Target, a BMC domain-containing protein from the Terrabacteria group: MKPQQHALGMIETKGVAGLVAAADAAAKTADVRVTLYEKADAGLVTIYVLGEVAAVKASVDAGGEAARQVGQLLATHVIPRPDASLWNMLEKLMPPE

Starting nanobody (VHH): QVQLQESGGGLVQAGGSLRLSCAASGRSIILYSIGWFRQAPGKEREFVTAINAVRGSTNYADSVKGRFTISRDNAKNTAYLQMNSLKPEDTAVYYCAGSRLLEPRSEREWPYWGQGTQVTVSS

A model of the two together, with the target as the first chain:
């Protein structure tokens, strides 16, 4: 696995219902790895999506649409080629790989 | 950070049943994949079963298929391992493990672990 060749997708929702819908849709749409993050005490939740850029874009699009239909979609973003420093910063927020 | 605590272990006769519980605290269990691993004396820890985050799809080691069932109760923030038709070979310390990944693929992708609960199956 070469994480530096992966794109990073992000889907942020308010509420767990939107997050669940987004995670399910993202995982079903393309060959990506999906991880879930919930801020303590917050209704704000984030999905991180990793994989090849085309797969991540497709998954984020599908996940965002699913979140919008069920709950409150706050933001989506895709970084096609994240810098190495970004991955180092994210390690504290994501499970070990 | 999620904290996991196993309970329900004990001594049971072969052919019997036992239900293990894995209580989660600190975070909602629905956002985690939950797995059960076991380690018999002198052996490597081995995968038993997992229930994936979100969708709740399940996966079982061949040695336990048809006998063991993993489930979760989100209201109680607890996962369960129902063990039926127990054999002496099932004797082990059983560990509950957790992951933020939707579909963990290897033991190293399970960063959160309980303390373990002993299951002993006598003939």
């Amino acid at each position: 696995m070469k994480p530096q060749q992966h794109a990073l997708g992000m889907i942020e929702t308010k509420g767990v219902a939107g997050l669940v819908a987004a995670a399910d849709a993202a995982a079903k749409t393309a060959d990506v790895r999906v991880t879930l993050y919930e801020k303590a005490d917050a209704g704000l939740v984030t999905i991180y999506v990793l994989g090849e850029v085309a797969a991540v874009k497709a998954s984020v699009d599908a996940g965002g649409e699913a979140a919008r239909q069920v709950g409150q979609l706050l933001a989506t973003h895709v970084i096609p080629r994240p810098d190495a420093s970004l991955w180092n910063m994210l390690e504290k927020l994501m499970p070990p790989e | 950070q999620v904290q996991l605590q196993e309970s329900g272990g004990g001594l049971v006769q072969a052919g019997g049943s036992l239900r293990l519980s894995c209580a989660a605290s600190g975070r909602s269990i629905i956002l985690y994949s939950i797995g059960w691993f076991r380690q018999a004396p002198g052996k490597e820890r081995e995968f038993v079963t997992a229930i994936n985050a979100v969708r709740g799809s399940t996966n079982y080691a061949d040695s336990v298929k048809g006998r063991f069932t993993i489930s979760r109760d989100n209201a109680k923030n607890t996962a369960y391992l129902q063990m039926n038709s127990l054999k002496p070979e099932d004797t082990a310390v059983y560990y509950c493990a957790g992951s933020r990944l939707l579909e963990p693929r290897s033991e190293r992708e399970w960063p959160y672990w309980g303390q373990g609960t002993q299951v002993t199956v006598s003939s």

The site combines a helical face of the target, including V16, L19, V20, A23 and D24, with a strand running from R33 to E38. In the starting design, the binder's CDR3 lies along that strand, with R100 and L102 making backbone-to-backbone hydrogen bonds to target L36 and V34, respectively. Binder E109 forms a salt bridge with target R33. From CDR1, L31 rests against target L19, L36 and E38, while V54 and R55 of CDR2 meet the helix.

Numbering is sequential along each chain and follows no antibody scheme. All structures and binding outcomes here are computational estimates, and none has been measured. Each trial is compared with the parent, meaning the best design up to that point.

Trial 1 makes the mutation R108K in CDR3, which is predicted to be neutral. The arginine donates a hydrogen bond to the backbone of target E97, whereas lysine finds no lasting partner. That bond to the very end of the target chain seems to contribute little. The starting design remains the parent.

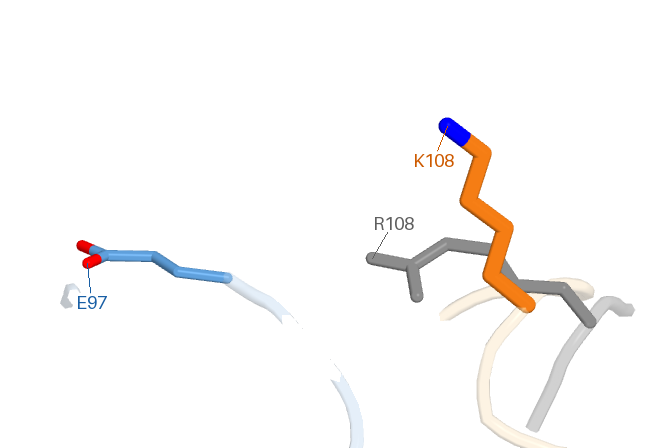
R108K near target E97, with the old side chain in gray, the new one in orange and the target in blue. Throughout, dashed lines are the polar contacts of just the one model drawn; the text follows the consensus of the predictions, so the two can differ.

Trial 2 introduces L31F in CDR1, and predicted affinity increases. Phenylalanine keeps leucine's contacts with target L19, L36 and E38 and also reaches V45. Elsewhere, binder I30 now meets target V16, binder V54 meets target L36, and binder L101 meets target T35. The larger ring probably fills this mostly nonpolar patch more completely and helps the surrounding loops settle. L31F is carried forward.

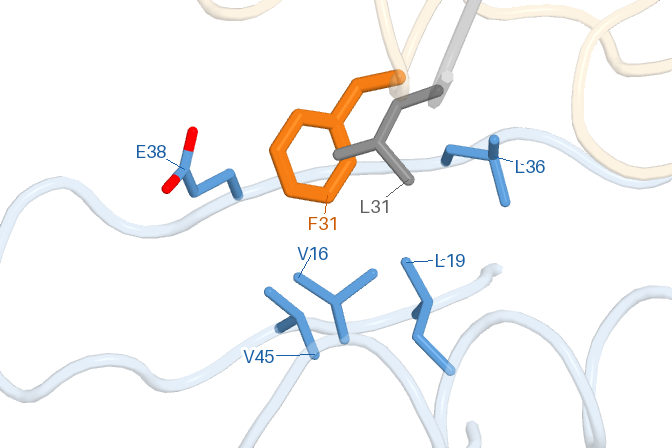
L31F among target V16, L19, L36, E38 and V45.

In trial 3, R105F in CDR3 underperforms in silico. The arginine lies against target R33, putting like charges close together. Phenylalanine removes that repulsion but makes no consistent contact of its own, and binder R108 picks up a hydrogen bond to the backbone of target E97. The original packing may be worth more than the repulsion costs, and R105 stays.

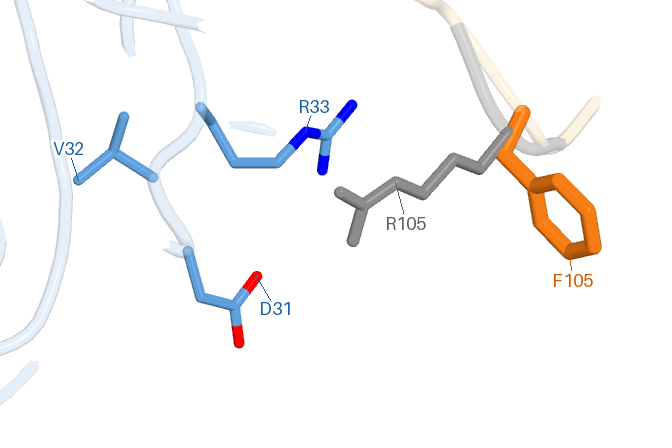
R105F beside target D31, V32 and R33.

Trial 4, L101T in CDR3, is computed to be strongly unfavorable. In the parent, leucine sits against target T35 and M94, between the binder residues that pair with the target strand. The threonine variant cannot be placed reliably, so its contacts are unknown. A shorter, more polar side chain plausibly covers too little of this surface.

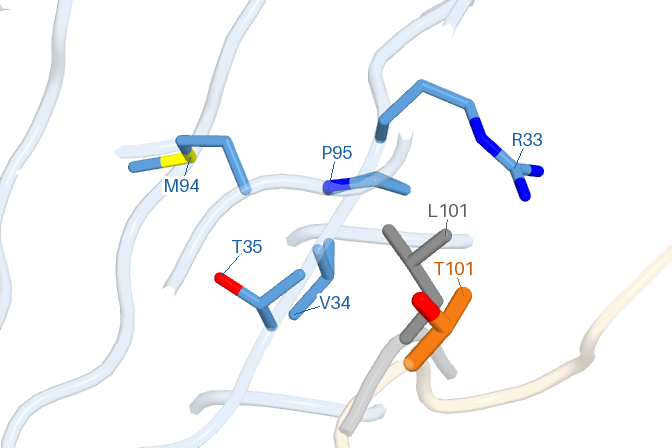
L101T with target R33, V34, T35, M94 and P95.

With R100K in CDR3, trial 5, predicted affinity decreases. The backbone pairing with target L36 survives, but contact with target Y37 disappears, as does that between binder I30 and target V16. Since the positive charge is unchanged, shape is the likelier issue: arginine's flat guanidinium group can lie against an aromatic ring in a way that lysine's small amine cannot reproduce.

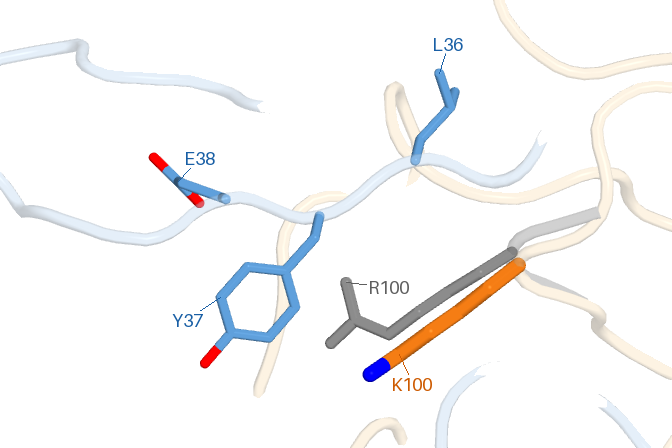
R100K alongside target L36, Y37 and E38.

Trial 6 puts L102Q into CDR3 and is predicted to be highly deleterious. Leucine bonds through its backbone to target V34 and presses its side chain against target V34 and L36. With glutamine, no dependable binding arrangement emerges. A likely reason is that an amide must shed water to enter this greasy spot and gets little in return.

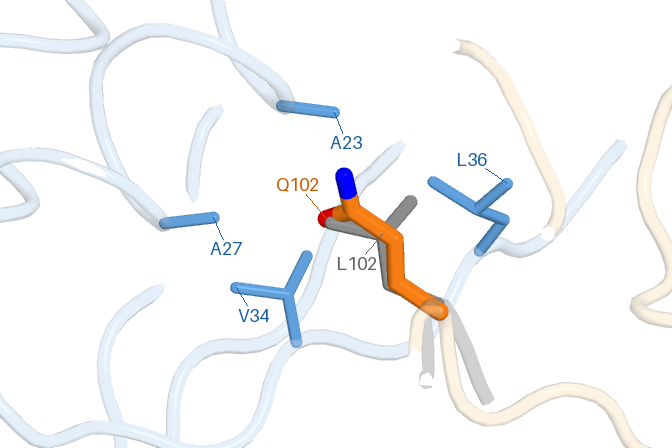
L102Q facing target A23, A27, V34 and L36.

Trial 7 tests R27L in CDR1, which underperforms by a wide margin in silico. The arginine only grazes target E38, yet the leucine variant has no well-defined position on the target. So slight a contact does not explain the result. Longer-range attraction to the glutamate or an effect on loop shape is possible.

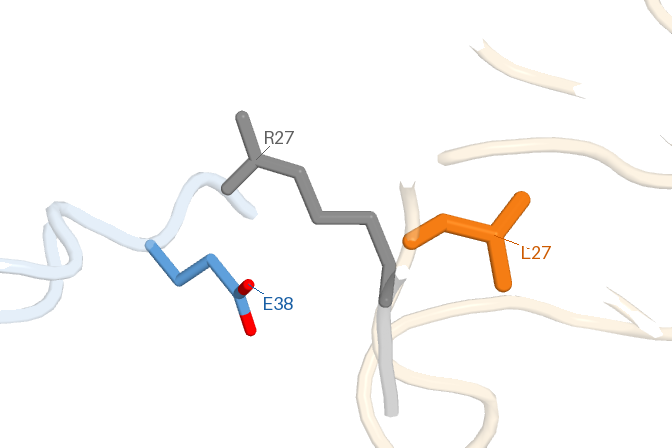
R27L near target E38.

In trial 8, V54F in CDR2 makes predicted affinity decrease sharply. Valine nestles against target V20, A23 and L36, where helix meets strand. The modelled complex with phenylalanine is too uncertain to read contacts from. The space may simply suit a compact side chain and leave no room for a ring.

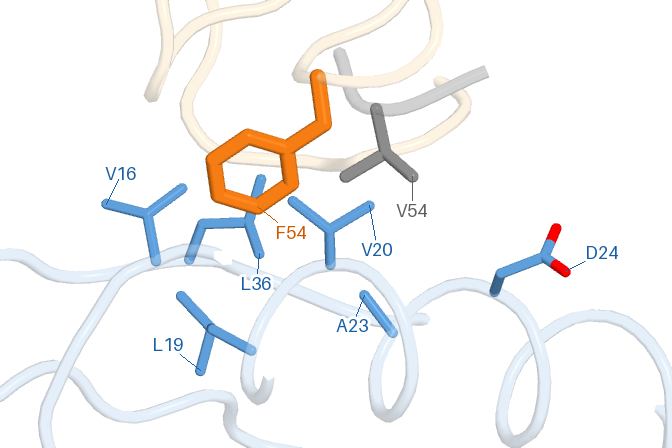
V54F amid target V16, L19, V20, A23, D24 and L36.

Trial 9 returns to CDR3 with R100G, computed to be very unfavorable. The parent's arginine pairs with the backbone of target L36 and leans on target Y37, while the glycine variant yields no trustworthy complex. Glycine both removes the side chain and loosens the backbone, which could explain why it fares worse than lysine.

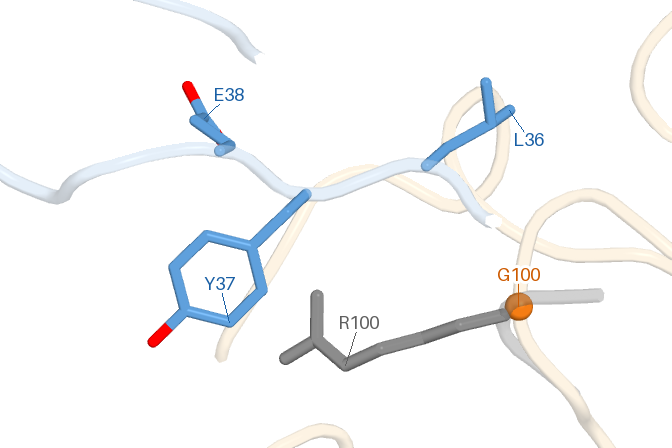
R100G laid onto the parent's pose, with target L36, Y37 and E38.

Trial 10, L102I in CDR3, outperforms the parent in silico. Isoleucine has the same backbone bond to target V34 and the same packing partners, V34 and L36. The only added contact is between binder R108 and target E97, so the contacts offer little explanation. Branching at the beta carbon favors extended backbones and may suit this strand pairing. L102I joins L31F in the parent.

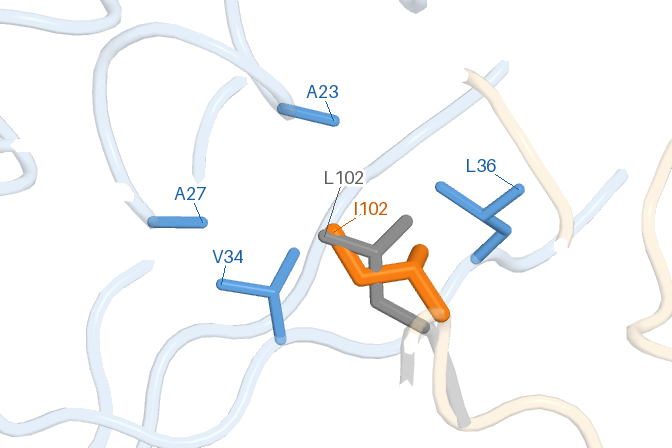
L102I facing target A23, A27, V34 and L36.

Next door in CDR3, L101F in trial 11 is predicted to be beneficial. In the current parent, leucine touches target R33 and T35, and phenylalanine keeps those partners, while binder R108 slips away from target E97. A broad ring may cover the strand better, and aromatic faces generally sit well against arginine. The parent now carries L31F, L101F and L102I.

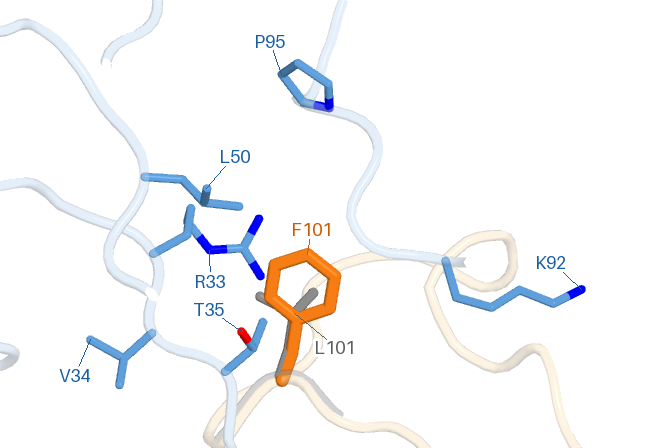
L101F with target R33, V34, T35, L50, K92 and P95.

Trial 12 tries R100S in CDR3, and predicted affinity decreases. Serine preserves the backbone pairing with target L36 but loses arginine's additional hydrogen bond to that backbone and its contact with target Y37. Binder V54 and P111 also lose touch with target L36 and K92, respectively, though binder R108 regains target E97. As with lysine, backbone pairing alone appears unable to match what arginine offers.

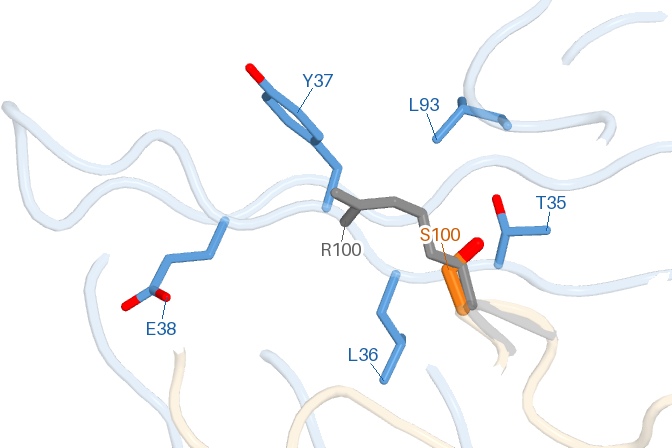
R100S alongside target T35, L36, Y37, E38 and L93.

The CDR3 mutation I102V, trial 13, is computed to be unfavorable. Valine retains the backbone bond to target V34 and still touches V34 and L36, while binder P111 loses contact with target K92. Valine is also beta-branched, so branching cannot be the whole story here. Isoleucine's extra carbon probably gives a fuller fit.

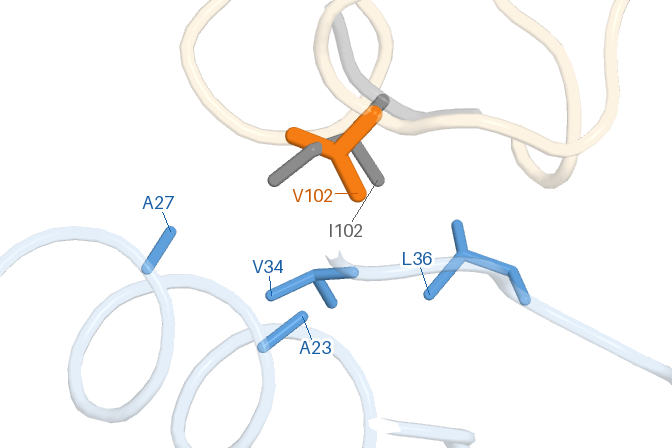
I102V facing target A23, A27, V34 and L36.

Trial 14 places I30P in CDR1 and is predicted to be severely deleterious. Isoleucine rests on target V16, whereas proline holds no stable contact. A salt bridge appears between binder R105 and target D31 but does not compensate. Besides giving up nonpolar contact, proline restricts the backbone and may distort the loop that presents the binder's F31.

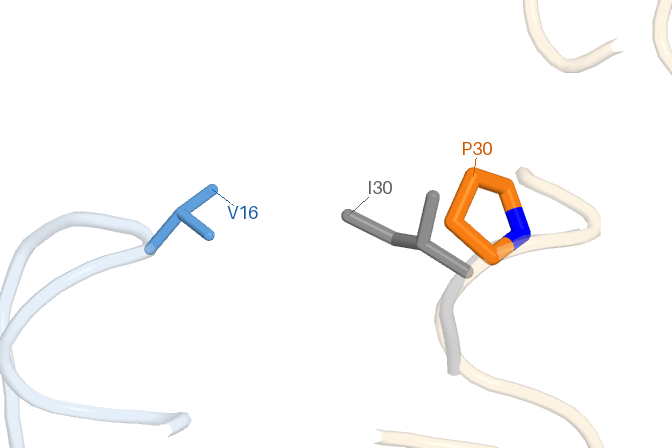
I30P next to target V16.

Trial 15 repeats R100G, now with F101 and I102 beside it in CDR3, and predicted affinity decreases steeply. Arginine supplies hydrogen bonds to target L36 and contact with target Y37, and without it the binder again cannot be positioned with confidence. The new neighbors apparently do not make this side chain dispensable.

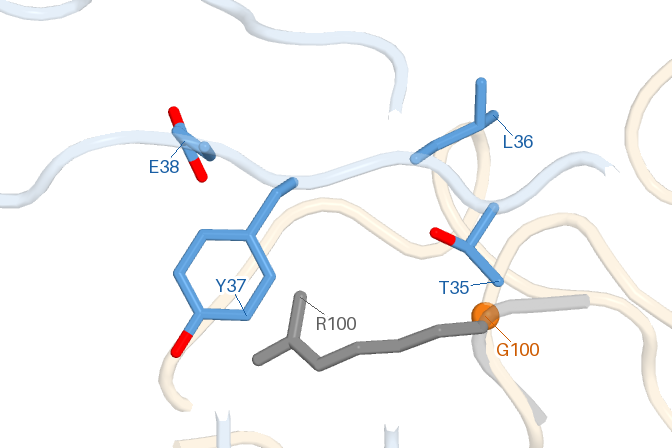
R100G laid onto the parent's pose, with target T35, L36, Y37 and E38.

In trial 16, F31W in CDR1 underperforms in silico. Tryptophan touches target L19, E38 and V45, as phenylalanine does, and adds a hydrogen bond to E38. Binder R105 gains a salt bridge with target D31, while binder V54 loses target L36. The contacts alone do not account for the decline, but the bulkier ring may fit awkwardly enough to outweigh the new polar bonds.

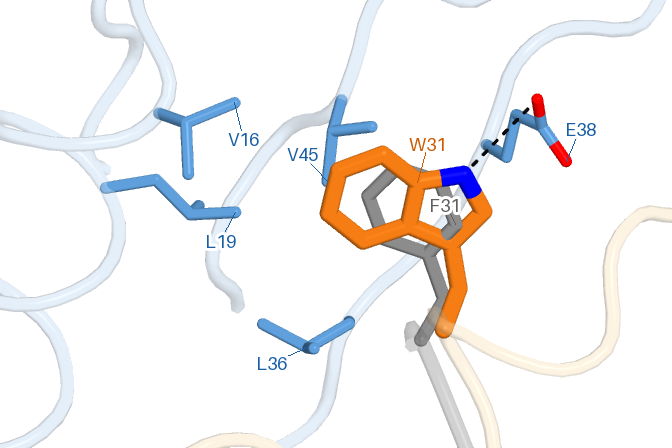
F31W among target V16, L19, L36, E38 and V45.

Trial 17 makes E109W in CDR3, which is computed to be highly unfavorable. Glutamate forms the salt bridge with target R33, and the tryptophan variant settles into no credible binding mode. Losing the negative charge may matter especially because binder R105 also lies close to that target arginine. The added bulk could contribute too.

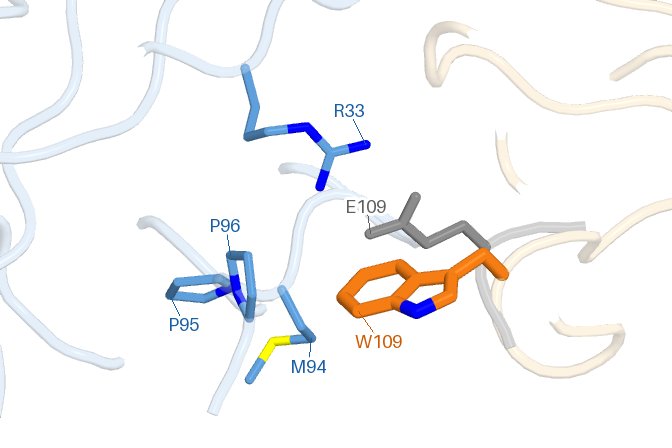
E109W laid onto the parent's pose, with target R33, M94, P95 and P96.

F31H in CDR1, trial 18, is predicted to be deleterious. Histidine keeps contact with target E38 and V45 and hydrogen bonds to E38, but it no longer reaches L19. New contacts from binder I102 to target A23 and from binder R105 to target D31 do not make up the difference. The smaller, more polar ring probably covers the nonpolar patch less well.

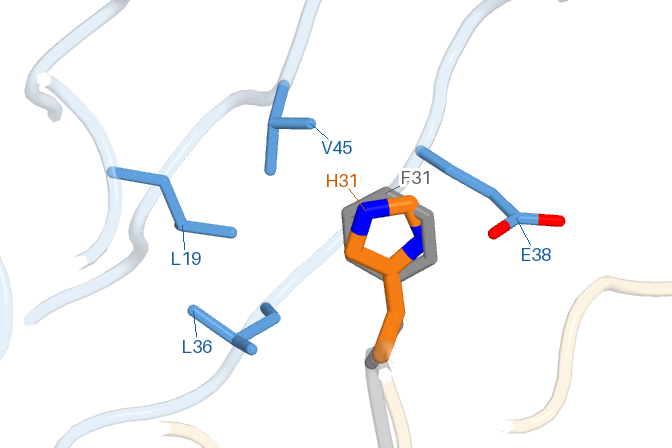
F31H among target L19, L36, E38 and V45.

Trial 19 tests F31Y in CDR1 and leaves predicted affinity essentially unchanged. Tyrosine sits against target L19, E38 and V45 just as phenylalanine does, although binder V54 loses contact with target L36. The shared six-membered ring seems to do the work, with the hydroxyl tolerated but adding no evident benefit. The parent keeps F31.

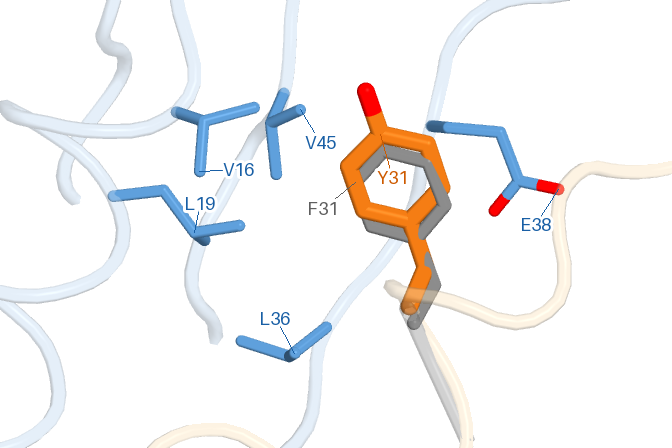
F31Y among target V16, L19, L36, E38 and V45.

The best design overall is the one from trial 11, carrying L31F, L101F and L102I. It far outperforms the starting nanobody in silico, though confidence in its predicted interface is only moderate.

Final sequence: QVQLQESGGGLVQAGGSLRLSCAASGRSIIFYSIGWFRQAPGKEREFVTAINAVRGSTNYADSVKGRFTISRDNAKNTAYLQMNSLKPEDTAVYYCAGSRFIEPRSEREWPYWGQGTQVTVSS

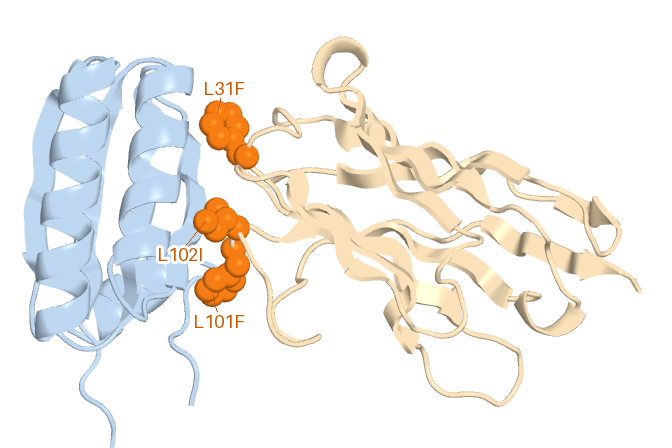
The whole final complex, with the target in pale blue, the binder in pale orange and the side chains of L31F, L101F and L102I as orange spheres.

For this target, the predictions favor a CDR3 that pairs with the backbone of target V34 and L36 and covers the strand with well-fitted side chains. On the binder, that means arginine at 100 to reach target Y37, phenylalanine at 101 over target R33 and T35, and isoleucine at 102 against target V34 and L36. Around target R33, they favor keeping the binder's acidic E109 and, despite its charge, R105.

In CDR1, the preference is for phenylalanine or tyrosine at 31 against target L19, E38 and V45, supported by nonpolar I30 on target V16. Binder R27 is also worth keeping, for reasons the contacts leave unclear. In CDR2, compact valine is favored over phenylalanine at 54.

The predictions argue against glycine at binder position 100, proline at 30, the polar replacements tried at 101 and 102, and large rings at 54 or 109. Even conservative changes such as R100K and I102V lower predicted affinity, and a hydrogen bond from binder position 31 to target E38 does not appear to repay a ring of less suitable size or polarity.